# Tuning a minibinder against a DUF7041 protein

The starting design was a 92-residue minibinder, built from one helix and five strands, set against a DUF7041 domain-containing protein from Araneoidea.

Target sequence: MTEISAVRIPPYNFGDPHLWFAMCDRTFGLGVPKAVTDSVTKFNYIVSNLPPEAAAIVRDVIINPDTVDPYTQIKTQLIQRSGESSQQELRKLLSGEELGDRKPSELLRIMNRRAASHNVPKELMLELFLQQLPTSVQTILASITPITVEKAAEVADRILEVNPTTAPLSTHAISSSSEDRILQEIQRLNKRIDELQLQRNRGEVRTRSRSRKRSFSRPREEGVCWYHQQFQDKARKCSPLCTYSKNGSSGK

Starting binder sequence: DDEIEIEMEIKGDNGKTITIRLNTILNEEELRYLFIVLLVLIEDVIEAADEDDEITITLTIKLKNEDGDEREIKIEIYIKNGDRLVVVIEVQ

The two are predicted to dock like this:
């Protein structure tokens, strides 16, 4: 009776099936008292150690194996078919994954998964990603130099969360210059920055490992425009409805 | 057509410059989106600032119409100890 050596097949390597089989071949050579050489025996070791996803790739070979050399058959077929599946994922990436109802950041996660093992250049990933965004968003993000695809996805998420329907109030009713519209957005930006600083100060109070919590934003005086609130007599611009008076400017 | 160019310069230990260049008039929606971008970038600077850092963010917004007339809006945001201290706006 021939003693059958127990060998321990390494875990399946999805990233490199060819290397995995090379390691299996070395493992078969380490059998005690003698190496595993029988093709059917090797085949059975492979099948019992394949995870379900890999076994599905070679289901037909497992169910109806070659009668002469089933080990070489399953080895060759699993390697070849895994390479073809990886190339199909790359083709899907390059042809474009539609955004659909997903967040832009979720789309990027899918694209990164499809690009796995292919070392797709970051510049190409950015281009492919931007192509899937709404035209207005793509136009803005494509104009920024430099930007990473990760940052573009973060910004795109924020943009698409904003209420998009300001167009019904038509710009024809407002004949404002580009400067006036930009100044309005600057005021909105400033308000949002003030809110972020308040949120940051509340967080600092809850984490008391340091006693350096100097939040000194001044309360906004009612009716005083943002420029005069910040700069008092040094302000070089004023909003039309500002109530600022110089009688309070000499403090300091 | 009209051009808009925005340059954000961040002075401090890790200074960098971000350029946004557009060769068209932005509608209200696109302008809103542009400023969401600027906000996210400014948030990153604020979040990365140490309590001892002094950081100056300079936004230079250049507008050029079809006739070649130029307007410039410059905004400086000065940050110390995570506080926003000073904003200066100059229009030419």
């Amino acid at each position: 009776m021939t003693e059958i050596s127990a060998v321990r097949i390494p875990p399946y390597n999805f990233g490199d099936p060819h290397l995995w089989f090379a390691m299996c071949d070395r493992t078969f050579g380490l059998g005690v008292p003698k190496a595993v050489t029988d093709s059917v025996t090797k085949f059975n070791y492979i099948v019992s150690n394949l995870p379900p996803e890999a076994a599905a790739i070679v289901r037909d070979v497992i169910i109806n194996p070659d009668t002469v050399d089933p080990y070489t058959q399953i080895k060759t077929q699993l390697i070849q078919r895994s390479g073809e599946s990886s190339q199909q994922e790359l083709r899907k990436l390059l042809s474009g994954e539609e955004l659909g109802d997903r967040k832009p950041s979720e789309l990027l996660r899918i694209m990164n998964r499809r690009a796995a093992s292919h070392n797709v250049p970051k510049e190409l990933m950015l281009e492919l990603f931007l192509q899937q965004l709404p035209t207005s968003v793509q136009t803005i993000l494509a104009s920024i130099t430099p930007i990473t695809v990760e940052k573009a996805a973060e910004v795109a998420d924020r943009i698409l969360e904003v209420n998009p329907t300001t167009a019904p109030l038509s710009t024809h009713a407002i004949s404002s210059s580009s400067e006036d519209r930009i100044l309005q957005e600057i005021q909105r930006l400033n308000k949002r920055i003030d809110e972020l600083q308040l949120q940051r100060n509340r967080g600092e109070v809850r984490t008391r490992s340091r006693s350096r919590k100097r939040s000194f934003s001044r309360p906004r005086e009612e009716g005083v425009c943002w420029y005069h609130q910040q700069f008092q007599d040094k302000a070089r611009k004023c909003s039309p409805l500002c109530t600022y008076s110089k009688n309070g400017s000499s403090g300091k | 057509d009209d051009e808009i160019e925005i340059e954000m310069e961040i002075k401090g230990d890790n200074g960098k410059t971000i350029t946004i260049r557009l060769n068209t008039i932005l509608n209200e929606e696109e302008l809103r989106y542009l400023f969401i971008v600027l906000l996210v970038l400014i948030e990153d600077v604020i979040e990365a600032a140490d309590e001892d850092d002094e950081i100056t963010i300079t936004l230079t917004i250049k507008l050029k119409n079809e006739d070649g007339d130029e307007r410039e809006i410059k905004i400086e945001i000065y940050i110390k100890n995570g506080d926003r201290l000073v904003v200066v706006i100059e229009v030419q």

All structures here were predicted, and each effect comes from comparing computed interfaces rather than from measurement. Residues numbered up to 92 belong to the binder, and higher numbers to the target.

The binder's helix lay between two parts of the target. On one side, Y33, L34, I36, V37 and V40 met a largely nonpolar patch including target I140, I144, V155 and I159. On the other, L31, F35, L39 and I42 followed a long target helix bearing I182, I186, L189 and I193, which strand residues I61, L63, I73, I75 and I77 also touched.

Binder T19 and R21 made backbone hydrogen bonds with target T145 and S143. Salt bridges joined binder E43, D44 and R71 to target R158, K151 and E179, respectively. This design was the first reference, meaning the best design so far, from which each candidate was made and against which it was judged.

## 1. E43L

E43L was predicted to diminish binding sharply. The glutamate, on the binder's helix, had formed a salt bridge with target R158 and rested against L196. With leucine, the binder could not be placed reliably, so there were no new contacts to interpret. Leucine cannot balance arginine's charge, which suggests that the pairing mattered.

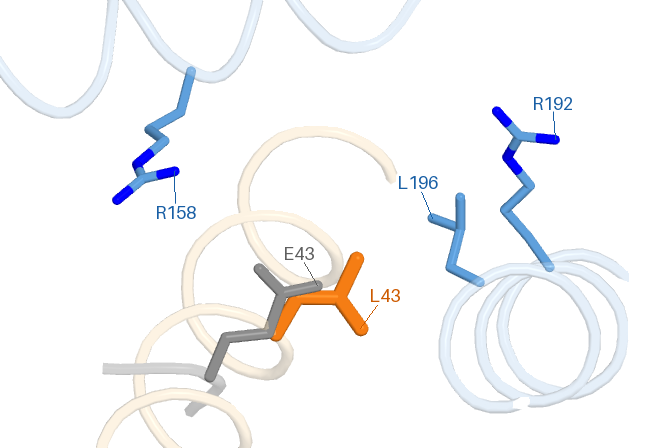
E43L, with the old side chain in gray, the new one in orange, and target R158, R192 and L196 in blue. Throughout, dashed lines are the polar contacts of just the one model drawn; the text counts only contacts that most of the models share.

## 2. D52M

D52M left predicted affinity about the same. This loop aspartate had only grazed target R212, and methionine found no lasting partner. The binder shifted, gaining a hydrogen bond from E76 to target Y227 and losing V88's contact with F231. The substitution was not kept.

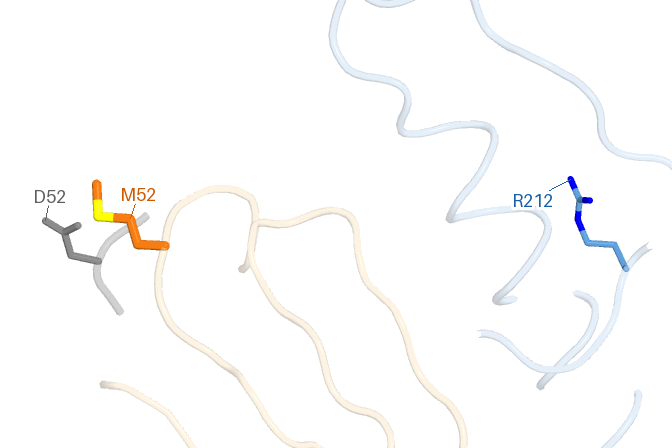
D52M, shown with target R212.

## 3. I18K

The predicted effect of I18K was neutral. On the second strand, isoleucine had brushed target I144, T145 and P146, whereas lysine made no consistent contact. The backbone hydrogen bonds from T19 and R21 disappeared, perhaps offset by gains such as a salt bridge between binder R32 and target E185. The reference stayed as it was.

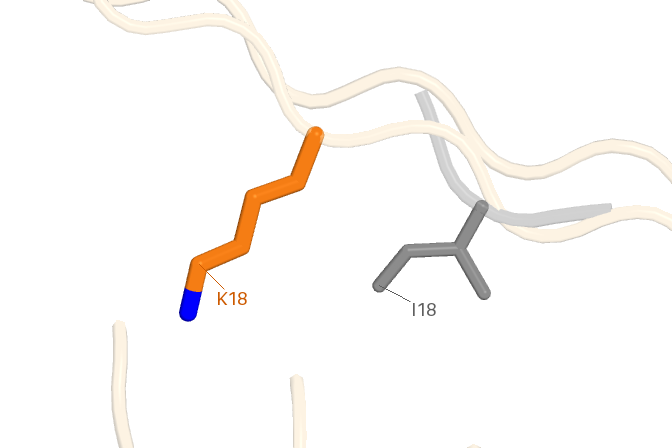
I18K, with the old binder overlaid on the new pose and no target residue near enough to draw.

## 4. I42L + I89E

I42L + I89E made neither a better nor a poorer predicted binder and was set aside. In the helix, leucine kept position 42's contact with target I193 but not with L189. On the fifth strand, I89 had been only marginally in touch with target I186 and R236, so glutamate's lack of a partner probably cost little.

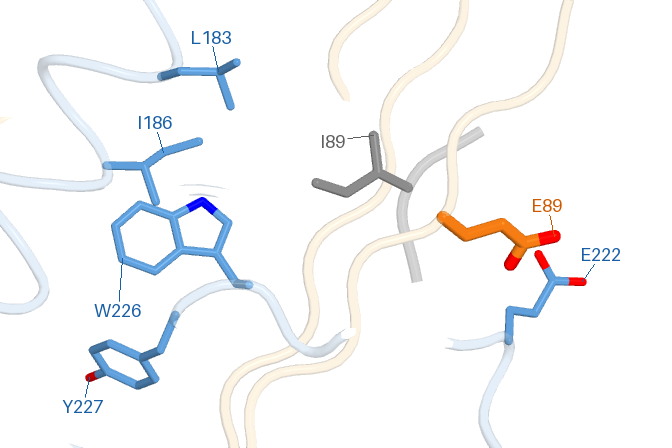
I89E, shown with target L183, I186, E222, W226 and Y227.

## 5. L63F

L63F gave a better predicted binder and became the reference. Like the leucine before it, this third-strand phenylalanine lay against target E179 and I182. Its larger ring may have covered that end of the long target helix more fully. Nearby, binder E66 gained a contact with S177 and a hydrogen bond to the S178 backbone, while L26 lost its backbone bond to target R181.

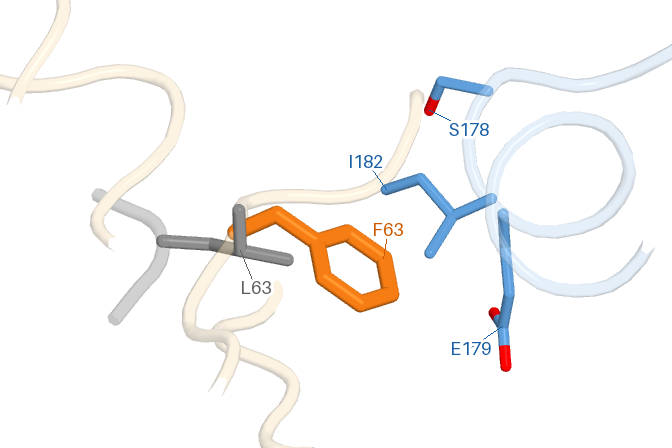
L63F, shown with target S178, E179 and I182.

## 6. I18S

Predicted affinity was far lower with I18S. Serine gave up isoleucine's faint contacts with target I144, T145 and P146, and the binder moved. T19 lost its backbone bond to T145 and I20 left I144, although L22 now reached that residue. A small polar side chain may have unsettled the strand. However, I18K had lost the same T19 bond without a penalty, so the contacts do not fully explain the drop.

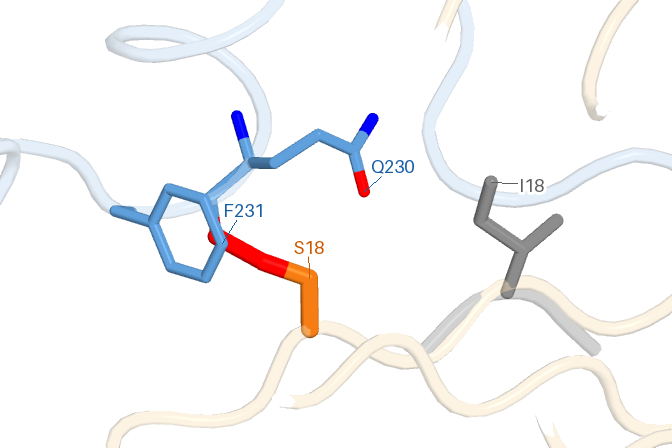
I18S, with the old binder overlaid on the new pose and target Q230 and F231 drawn.

## 7. F63V

F63V had a negative predicted effect. Where phenylalanine had pressed against target E179 and I182, valine scarcely reached I182. The pose changed, and binder E66 lost its hold on S177 and S178. Since phenylalanine outperformed both leucine and valine, this site appeared to favor a large nonpolar side chain. F63 stayed.

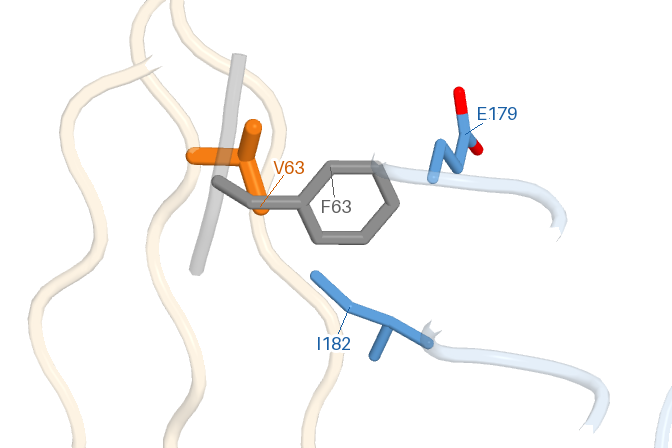
F63V, shown with target E179 and I182.

## 8. V86Y

V86Y made little difference to predicted binding and was not retained. In the current reference, this fifth-strand valine touched target N190, but tyrosine had no stable partner. Binder R84 gained a contact with I193 and a salt bridge with D194, which may have compensated.

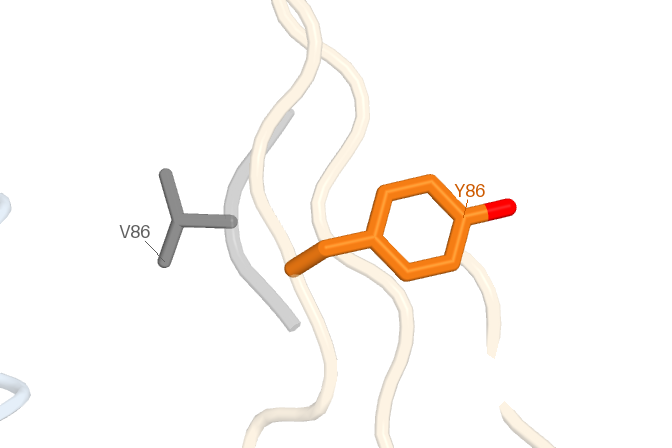
V86Y, with the old binder overlaid on the new pose and no target residue within drawing range.

## 9. R21T + L41Y

With R21T + L41Y, predicted affinity was essentially unchanged, and the reference stood. Strand position 21 went from a backbone hydrogen bond with target S143 to a glancing contact. In the helix, tyrosine leaned on target K151 as leucine had, so the larger ring seemed to fit without finding a new partner.

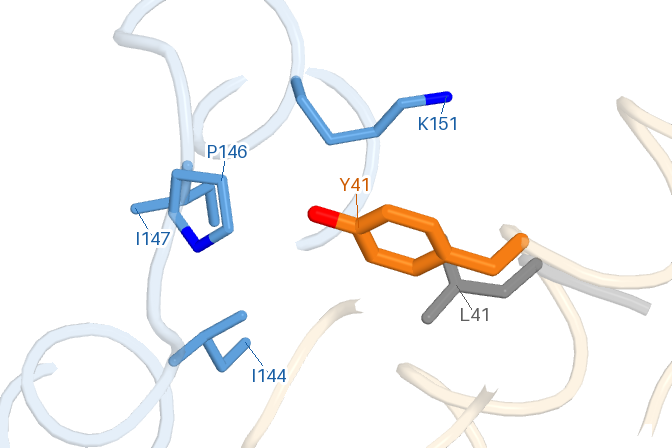
L41Y, shown with target I144, P146, I147 and K151.

## 10. G12S + L22M

The G12S + L22M candidate was a poorer predicted binder. Position 12, on the first strand, had no regular target contact before or after. On the second strand, methionine kept leucine's contact with target S143 and added I140 and I144, while binder E66 lost its bond to the S178 backbone. Wider contact at one site did not guarantee a gain, and the loss could not be assigned to either substitution.

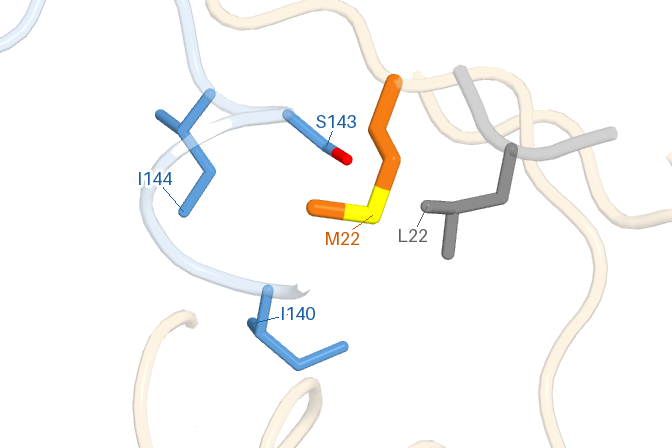
L22M, with the old binder overlaid on the new pose and target I140, S143 and I144 drawn.

## 11. R84Y

R84Y was predicted neither to boost nor to diminish binding. The fifth-strand arginine had rested on target Q197. Tyrosine preserved that contact and added hydrogen bonds involving L196 and Q197. Such bonds often just replace bonds to water, which may be why they brought no advantage. The reference kept its arginine.

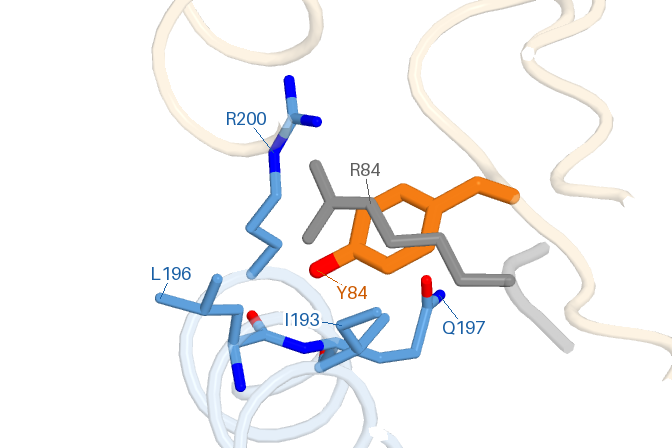
R84Y, shown with target I193, L196, Q197 and R200.

## 12. R84I

For R84I, the predicted effect was also neutral. Isoleucine retained the contact with target Q197, bonded to it through the backbone and reached R200, while binder E66 lost its bond to S178. Charged, aromatic and branched side chains had all fared alike, suggesting a tolerant position. This candidate was not carried forward.

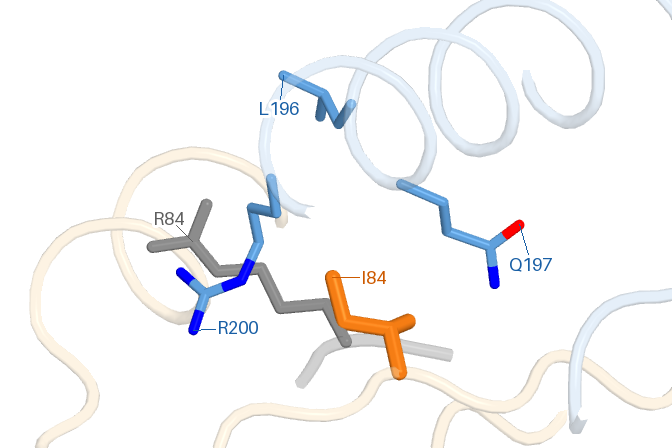
R84I, shown with target L196, Q197 and R200.

## 13. L22E + V88G

L22E + V88G lowered predicted affinity. Glutamate stayed against target S143 and added a hydrogen bond to it. Position 88, on the fifth strand, had no persistent target contact as valine or glycine, and binder E66 again lost its S178 bond. A charge beside the nonpolar patch may have been costly, or glycine may have loosened the strand, but the pair left these possibilities unresolved.

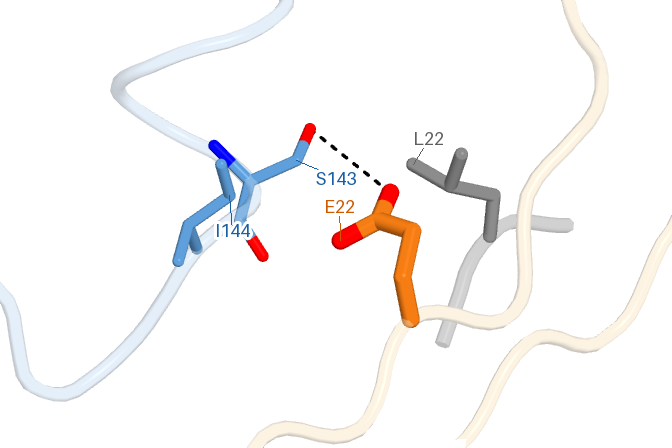
L22E, with the old binder overlaid on the new pose and target S143 and I144 drawn.

## 14. D2Y + L39E

D2Y + L39E was predicted to boost binding, and both substitutions joined F63 in the reference. On the first strand, D2 had lacked a steady partner, whereas tyrosine settled against target S178, R181 and I182. In the helix, glutamate kept leucine's contacts with target L189 and R192 and added a salt bridge to R192.

The binder also shifted, bringing I4 onto target I182 and V37 onto I140 and I159, while I36 left R158 and I75 left I186. Both the aromatic packing and the charge pairing were plausible contributors, but neither substitution was tried alone.

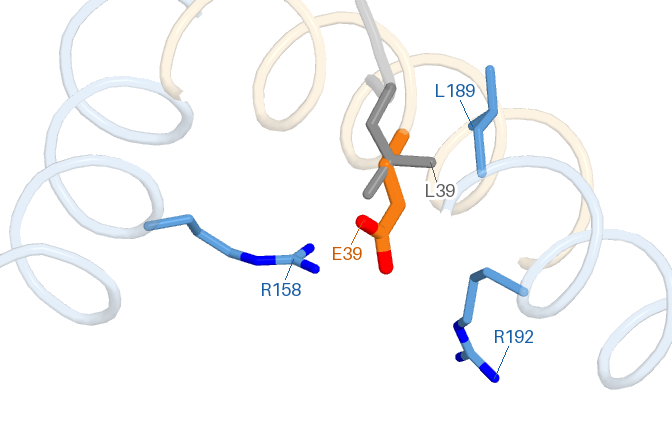
L39E, shown with target R158, L189 and R192.

## 15. I42Q + R71L

The predicted effect of I42Q + R71L was strongly negative. In the helix, glutamine still touched target I193 but lost L189. On the fourth strand, leucine stayed beside target E179 without arginine's salt bridge or its contact with Y227. The pose moved, and binder Y2, I4 and L31 all came away from I182. Putting a polar group on a nonpolar surface, removing a charge pair, or both could account for the decline.

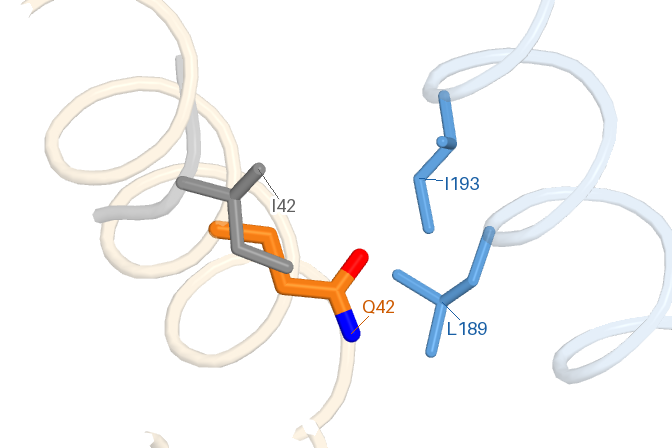
I42Q, shown with target L189 and I193.

## 16. I36L + D83M

I36L + D83M produced a poorer predicted binder. Helix position 36 kept target I159 but lost V162, and loop position 83 exchanged its backbone hydrogen bond to R200 for a contact with F216. As the binder shifted, F35 also parted from target L189. Looser helix packing or the altered loop may have been responsible.

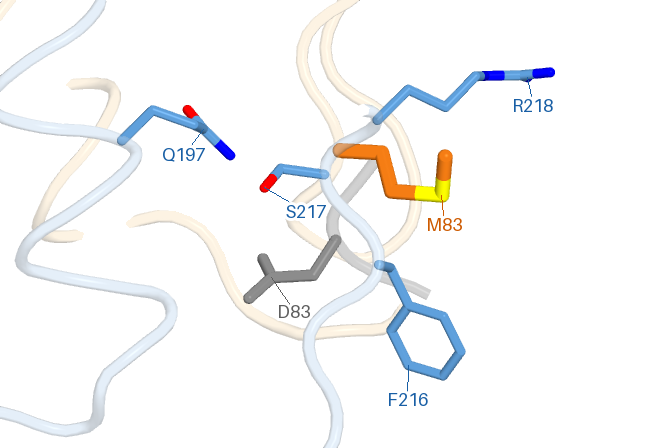
D83M, with the old binder overlaid on the new pose and target Q197, F216, S217 and R218 drawn.

## 17. I73Q + D83F

Predicted affinity was lower for I73Q + D83F. On the fourth strand, glutamine kept the contact with target I186 and added L183, placing a polar group among nonpolar ones. F83 only skimmed target R200, without the earlier backbone bond, and in the shifted pose binder D44 lost its salt bridge to R158. Both replacements of D83 had lost the R200 bond and fared worse, hinting at a role for aspartate, though each came with a second substitution.

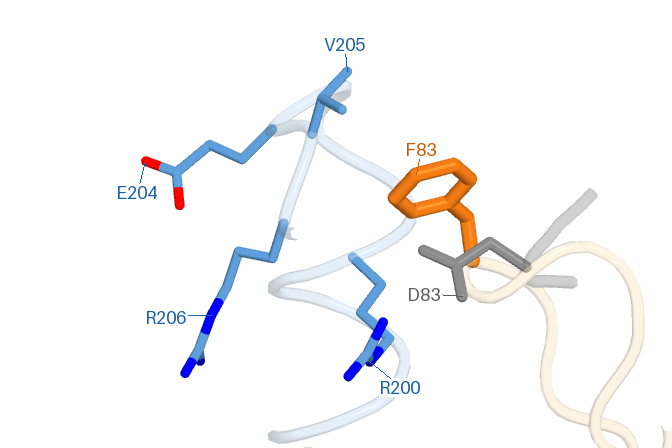
D83F, with the old binder overlaid on the new pose and target R200, E204, V205 and R206 drawn.

## The resulting design

The best design was candidate 14, carrying D2Y + L39E + L63F. It was a far better predicted binder than the starting design, and its interface was modelled with confidence.

Final binder sequence: DYEIEIEMEIKGDNGKTITIRLNTILNEEELRYLFIVLEVLIEDVIEAADEDDEITITLTIKFKNEDGDEREIKIEIYIKNGDRLVVVIEVQ

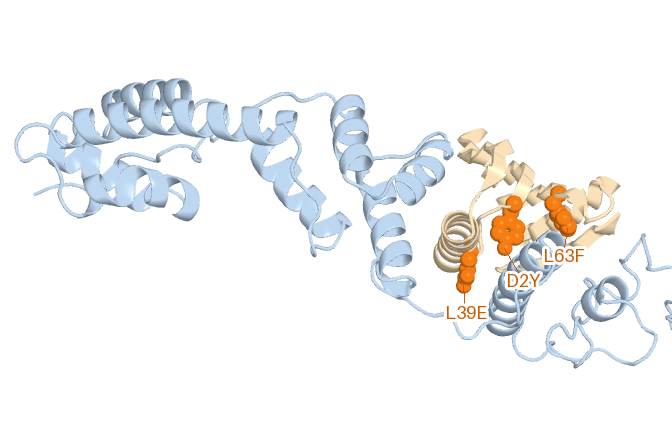
The whole final complex, with the target in pale blue, the binder in pale orange and the side chains changed by D2Y + L39E + L63F as orange spheres.

## What this target wants from a binder

The predictions favored nonpolar coverage of two surfaces. Binder L31, F35, I42, I61, F63, I73 and I77 lined the long target helix around I182, I186, L189 and I193, while Y33, L34, I36 and V37 covered the patch around I140 and I159. The clearest single preference was for phenylalanine over smaller side chains at position 63.

They also favored complementary charges around that core: acidic residues at binder positions 39, 43 and 44, facing target R192, R158 and K151, and arginine at 71, facing E179. Only E43 was tested alone. Glutamate at 39 and tyrosine at 2 were favored as a pair.

The clearest changes to avoid were leucine at 43, serine at 18 and valine at 63. Paired substitutions gave less specific warnings against glutamine at 42 or 73 and against replacing L22, I36, R71 or D83. Positions 52, 84 and 86 tolerated what was tried but offered no gain. Overall, predicted binding was best when the nonpolar core and its flanking salt bridges stayed intact, with aromatic side chains against target I182.